A binder for this site has to cover a helical surface crowded with lysines and also fit against the aromatic and aliphatic side chains beside it, so charge and shape must be handled together. The target is a RelE/StbE family mRNA interferase toxin of a type II toxin-antitoxin system from the Parcubacteria group, possibly one domain of the full protein.

Target sequence: MHILYHKDFKKDYKKAPKKVREQFKERRTLFEQDRAHPLLEDHPLKQNWQGTRSFNINCDWRVVYRLLAEGVVEIVAMGTHHQLYGK

The starting design is a 94-residue minibinder: QMTLEELIKELLKLANEVVNAKTKEERYEALYKLDNFELYMDEPFPIEEILEALKEAGYPVEKKIVDGEDELVIPMPNSGGKLILAEYYVEIQQ

The two are predicted to dock like this:
């Protein structure tokens, strides 16, 4: 699996707390090995995020990604549930 | 412990691999290498220092503002591409 990163994600990532960046790296490894792992809660998104999917970094922070091709994923955003979905 | 010159050289090397890719698979592999290098750096890029260093070296560099971000536009000779360098991201423009 090849994971690519959109510039919006790169900005989100570098502005995130260091602990969250480390947790992202751990969850990225898990995602590469087993997308169905329960901790990820991998699922499609709707409405403003139509055509994308999400997985968890921790209890609050999320990754938004899309499938570009077989074995190729692009992560497009990272943020808290509030930052990504509002309120 | 990487110097600014070494950083720019490595970024340009990886960026040229992206521009010179001949298949989608080669391009995805080259982008994967560049993105992984960028994330391992884990620090914001020192844009003003890089700009000054490139200007002092006589390297063609242009600074633009895109969506509120300062972007350095660095031509890649012999490939027709450009390396876009901002505080928080790197991109290839072709």

All complex structures here are predicted, and every effect on binding is computed from them, not measured. Each round mutates the best design so far, called the parent. At the outset, the binder's second helix lies against target strand residues H2, L4, Y5 and V72 and reaches helical residues K10 and Y13. Binder residues 88 to 91 run along target K7, K10, K11, K14 and K15.

The first round makes L39→M in the binder's second helix, where the leucine rests against target Y5 and Y13. The variant shows improved predicted binding. Methionine keeps both contacts and also reaches target F9, probably because its longer, unbranched side chain can thread farther among the rings. M39 is carried forward.

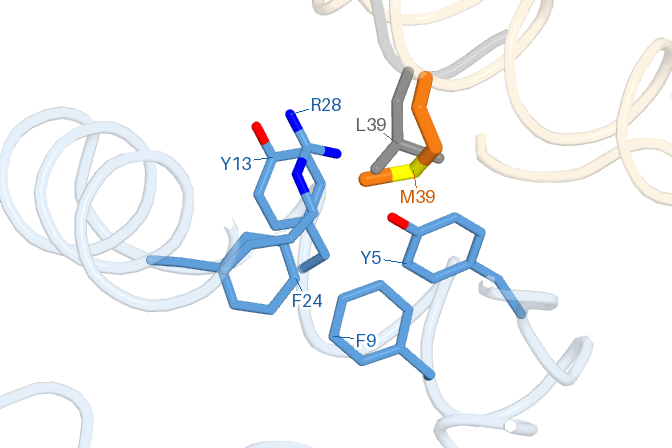
L39→M with target Y5, F9, Y13, F24 and R28; in the close-ups, the old side chain is gray, the new one orange and target residues blue. Here and below, any dashes link polar atoms that lie close in one sampled model; some don't hold up in repeat predictions, and the text doesn't count them.

Round two combines L31→M/D35→R in the same helix. Binder L31 touches target L4, while D35 lies against target Y5, hydrogen bonds to its backbone and forms a salt bridge with K10. This variant is predicted to bind far less tightly than the parent. M31 makes no lasting contact, and R35 loses the hydrogen bond and sets a positive charge beside K10. Binder Y28 and E29 lose their original contacts, although residues 38 and 39 gain backbone hydrogen bonds. Charge repulsion is a plausible cause, but the two mutations are not separated, and both are dropped.

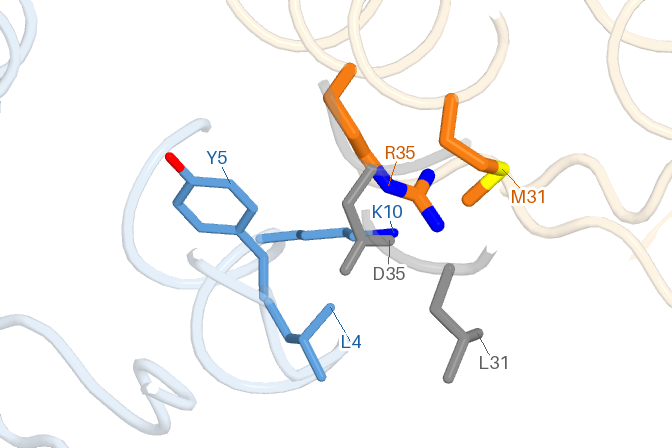
D35→R and L31→M with target L4, Y5 and K10.

Next, E38→D/E69→D shortens two binder acids. E38, in the second helix, lies against target K10 and pairs with its charge; E69, in the second strand, touches target K11 and pairs with K15. It would seem that the pair leaves predicted affinity much higher. D38 keeps K10 and adds both a salt bridge and a backbone hydrogen bond with target K14, while D69 moves its salt bridge to K11. The shorter side chains may hold their charges at better distances from the lysines. This round cannot divide the credit, and both mutations enter the parent.

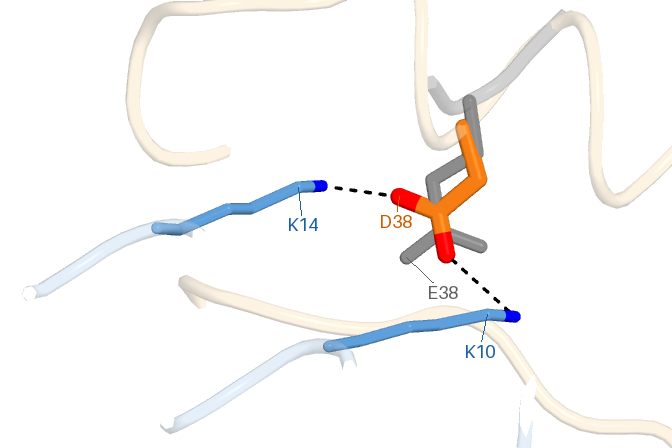
E38→D with target K10 and K14.

Round four tests L7→I/M41→F. Binder L7, in the first helix, has no regular contact with the target, and loop residue M41 only grazes target K14. The modelled result is likely on par with the parent. I7 remains out of contact and F41 is as marginal as the methionine, so the added ring appears to find nothing useful to cover. Neither is kept.

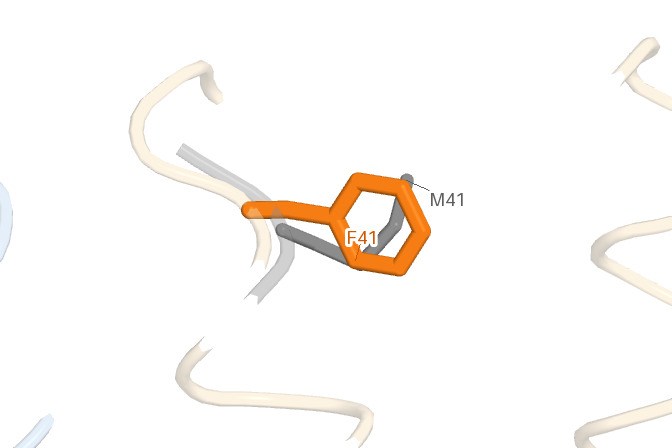
M41→F, with no target residue near enough to draw.

Round five makes P77→K in a binder loop, where the proline does not engage the target. Should the binder carry this mutation, its affinity is expected to hold about steady. The lysine makes no lasting contact either, which probably explains why an extra positive charge is tolerated against such a basic partner. The parent stays as it is.

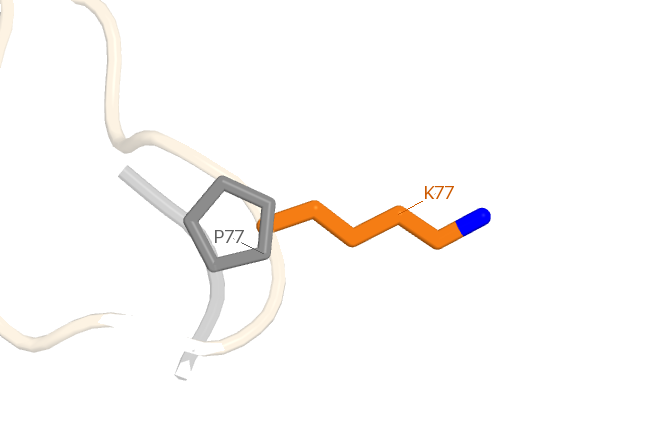
P77→K, with no target residue within drawing range.

Round six pairs L31→I/D38→E. Binder L31 touches target L4, and D38 engages K10 and K14. The variant shows reduced predicted binding. I31 still meets L4 and binder E91 picks up contact with target K7, but E38 retains only K10, losing both links to K14. This mirrors round three and supports the shorter acid at 38, although the branched isoleucine may share in the cost. Both mutations are discarded.

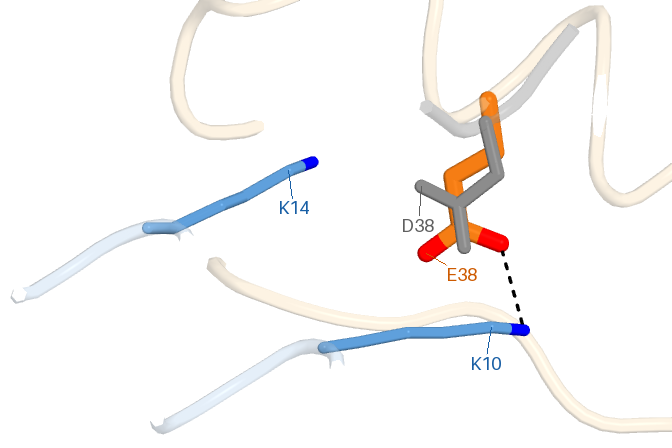
D38→E with target K10 and K14.

In round seven, Y32→L/Y89→Q replaces two binder tyrosines. Y32, in the second helix, leans on target H2, and Y89, in the fourth strand, lies across K7, K10 and K11. The variant is computed to bind far less tightly than the parent. The prediction cannot place it reliably on the target, so there are no new contacts to interpret. Losing broad rings that cover a histidine and the hydrocarbon stems of lysines could explain this, but either mutation might dominate. Both tyrosines stay.

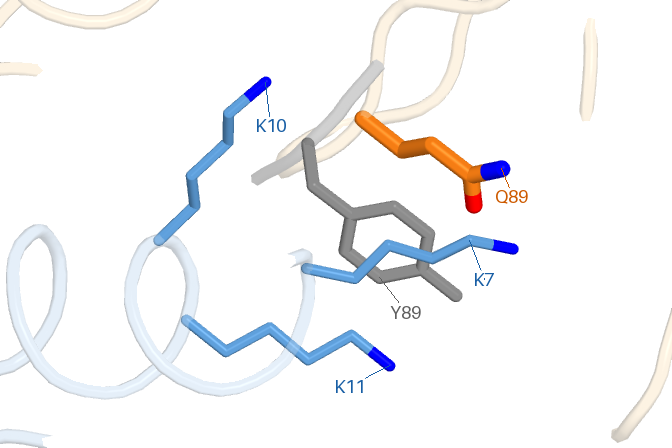
Y89→Q with target K7, K10 and K11.

Round eight makes M39→F, where the binder's methionine nestles among target Y5, F9 and Y13. This appears to leave predicted affinity much lower. No trustworthy binding arrangement emerges. Since leucine and methionine both fit here, the likely difficulty is that a wide, rigid ring cannot enter the space they use. M39 is retained.

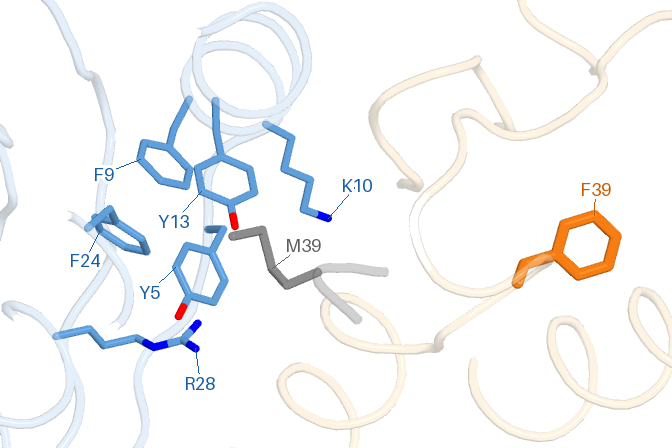
M39→F, with the variant overlaid on the parent's pose, beside target Y5, F9, K10, Y13, F24 and R28.

Round nine introduces Y28→K/D38→N in the second helix. Binder Y28 covers target L4, L68 and V72, and D38 pairs with K10 and K14. By prediction, this is likely a far poorer binder than the parent. K28 leaves the hydrophobic patch for target H2, while neutral N38 keeps the backbone hydrogen bond to K14 but has no salt bridges. Binder E29, L31 and Y32 lose their contacts, whereas M39 gains a hydrogen bond and D42 pairs with target K18 and R21. The helix seems to shift when hydrophobic cover and charge pairing go together, and neither mutation is adopted.

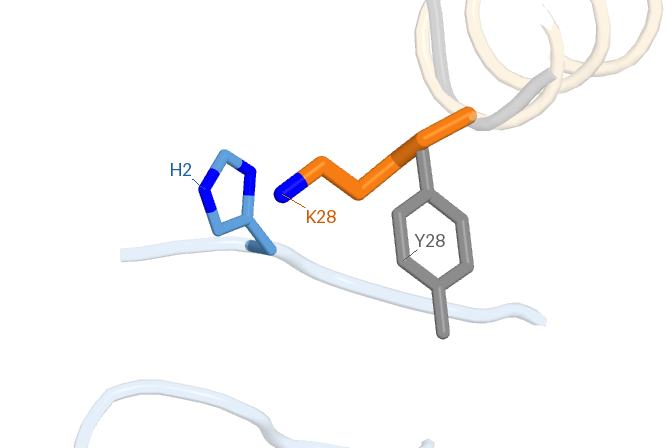
Y28→K with target H2, the parent overlaid on the variant's pose.

Round ten tries E29→S/V66→I. Binder E29, in the second helix, hydrogen bonds to target H2, and V66, in the first strand, just brushes K7. With these mutations, affinity is expected to stay about level. S29 has only a glancing contact with H2, and I66 remains at the fringe of K7. The lost hydrogen bond thus seems to be worth little, perhaps because water can replace it. The parent is unchanged.

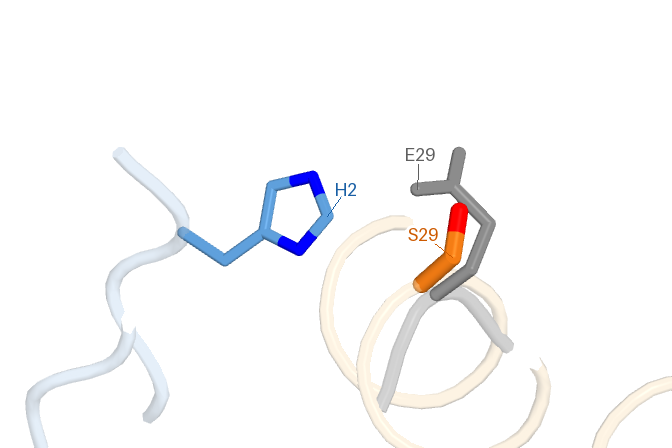
E29→S with target H2.

Round eleven makes Y32→K/Y89→E, at the binder rings that meet target H2 and the K7, K10 and K11 cluster, respectively. The variant shows greatly reduced predicted binding. As in round seven, its position on the target is unresolved. An acid facing lysines looks sensible on charge alone, yet it does not rescue this pair. At least one of the rings probably matters, though the two are again changed together. Neither mutation goes forward.

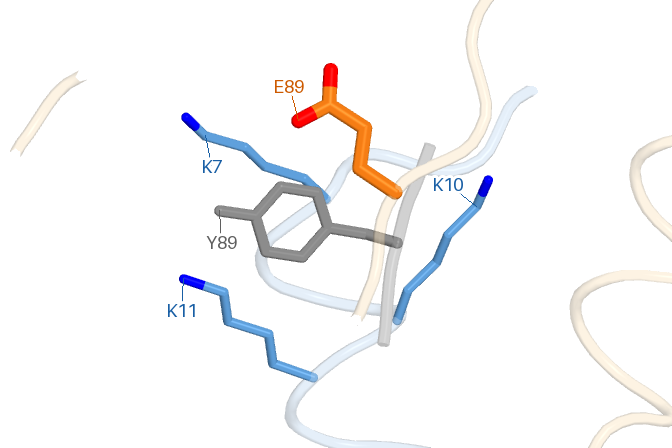
Y89→E with target K7, K10 and K11.

Round twelve tests D35→S alone, at the binder aspartate that bonds to the backbone of target Y5 and pairs with K10. This variant is modelled as binding far less tightly than the parent. Serine still touches Y5 but makes neither polar interaction. Binder D38 also loses its hydrogen bond to target K14, and a salt bridge gained between binder D42 and target R21 does not compensate. With both arginine and serine faring badly, the carboxylate looks like an anchor between the target's strand and helix. D35 stays.

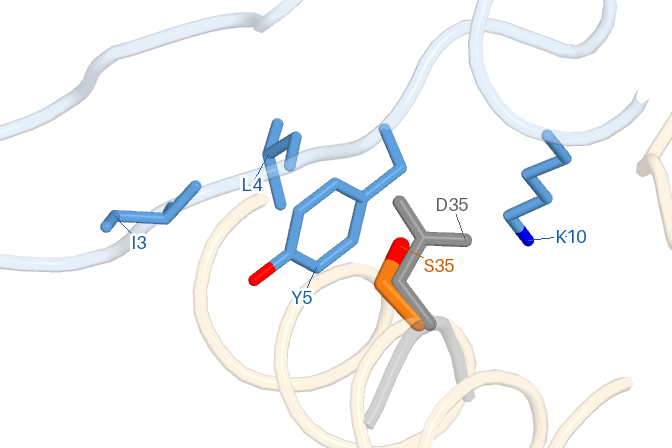
D35→S with target I3, L4, Y5 and K10.

Round thirteen makes Y28→A, at the binder ring over target L4, L68 and V72. The computation suggests that this leaves affinity much lower. Alanine only skims target H2, and added contact between binder E91 and target K7 does little to offset the loss. This single mutation shows the importance of Y28 in the model, most likely because it buries a nonpolar patch that a methyl group cannot reach. The tyrosine is kept.

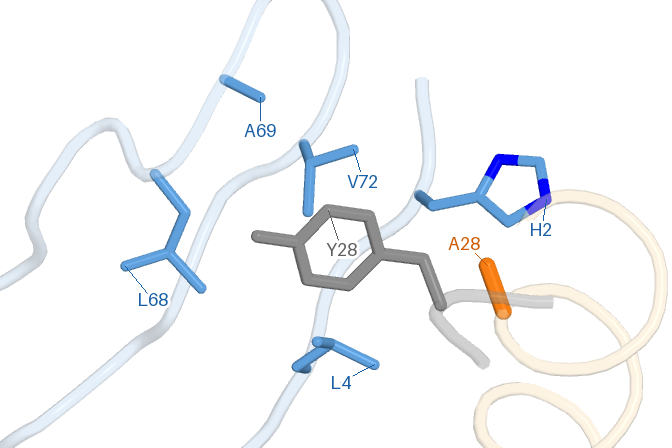
Y28→A with target H2, L4, L68, A69 and V72.

Round fourteen combines Y32→W/E91→Y. Binder Y32 rests on target H2, while E91, in the fourth strand, makes only slight contact with K7. The prediction is for a likely better binder than the parent. W32 keeps the histidine contact with a larger ring system, and Y91 settles against K7. Broader aromatic cover at either site could account for the gain, and neither is tested alone. Both are carried forward.

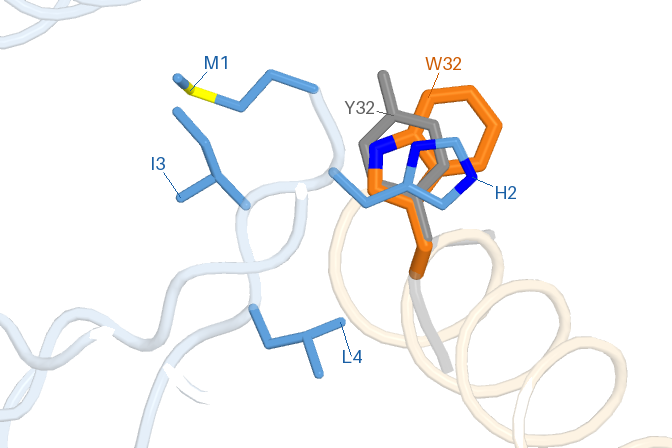
Y32→W with target M1, H2, I3 and L4.

Round fifteen makes M41→Y, at the binder loop residue that lightly touches target K14. Should the binder carry it, predicted affinity holds roughly steady. Y41 gains a backbone hydrogen bond with K14, and binder D42 pairs with target R21. The contacts do not explain why these additions bring no benefit, but phenylalanine was similarly neutral here. M41 remains.

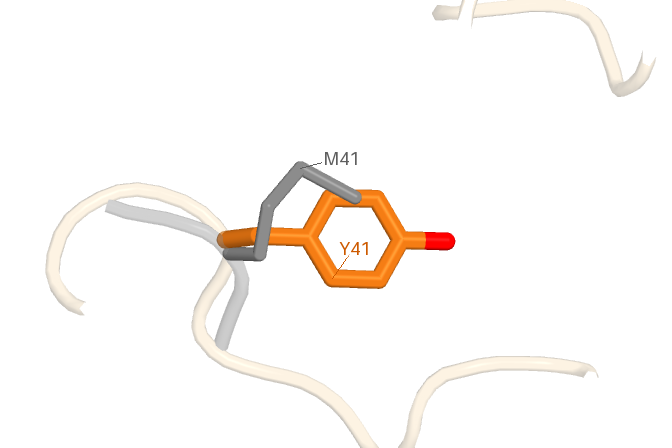
M41→Y, with no target residue close enough to show.

Round sixteen tests M39→Y, at the binder's contact with target Y5, F9 and Y13. The variant shows sharply reduced predicted binding. Y39 has no stable contact, binder Y28 loses target L4, and D38 loses its close fit with K10 and its hydrogen bond to K14. Instead, binder M41 meets target Y13, while binder D67 and D69 pair with K11 and K14. As with phenylalanine, the ring seems too bulky for the space, here displacing the binder. The mutation is dropped.

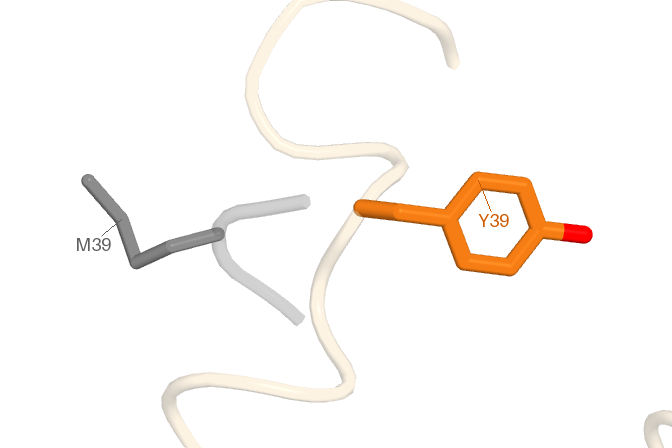
M39→Y, with the parent overlaid on the variant's pose and no target residue near enough to draw.

The best design overall comes from round fourteen and carries Y32→W/E38→D/L39→M/E69→D/E91→Y. It is predicted to bind far better than the starting design, with a confidently modelled interface.

Final sequence: QMTLEELIKELLKLANEVVNAKTKEERYEALWKLDNFDMYMDEPFPIEEILEALKEAGYPVEKKIVDGDDELVIPMPNSGGKLILAEYYVYIQQ

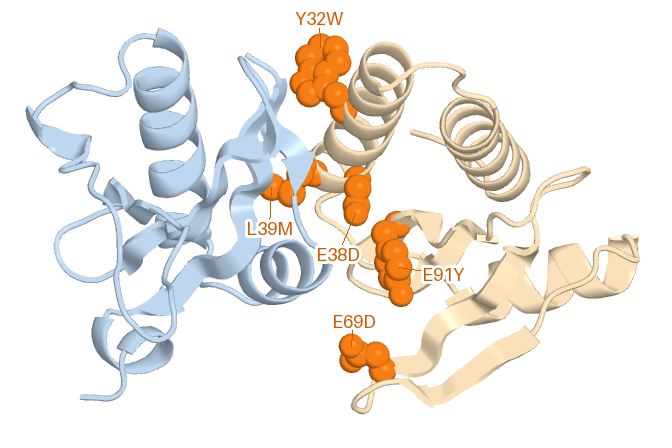
The whole final complex, with the target pale blue, the binder pale orange and side chains that differ from the start as orange spheres.

For this target, the predictions favor a helix that alternates hydrophobic cover with precisely placed acids. Binder position 28 needs a large side chain such as tyrosine over target L4, L68 and V72, with L31 alongside. Position 39 suits a flexible methionine among target Y5, F9 and Y13. Aspartate is favored at 35, for the target's Y5 backbone and K10, and at 38, for K10 and K14. Around these, the best model sets W32 against target H2, lays Y88, Y89 and Y91 along the lysines, and pairs D69 and E71 with target K11 and K7, though their individual contributions are not isolated.

Binder positions 7, 29, 41, 66 and 77 tolerate the substitutions tried, without predicted gain. The predictions argue against an aromatic ring at 39, a small side chain at 28, loss of the acid at 35, and removing the rings at 32 and 89 together. On evidence from paired mutations only, they also disfavor lysine at 28 and lengthening or neutralizing the aspartate at 38.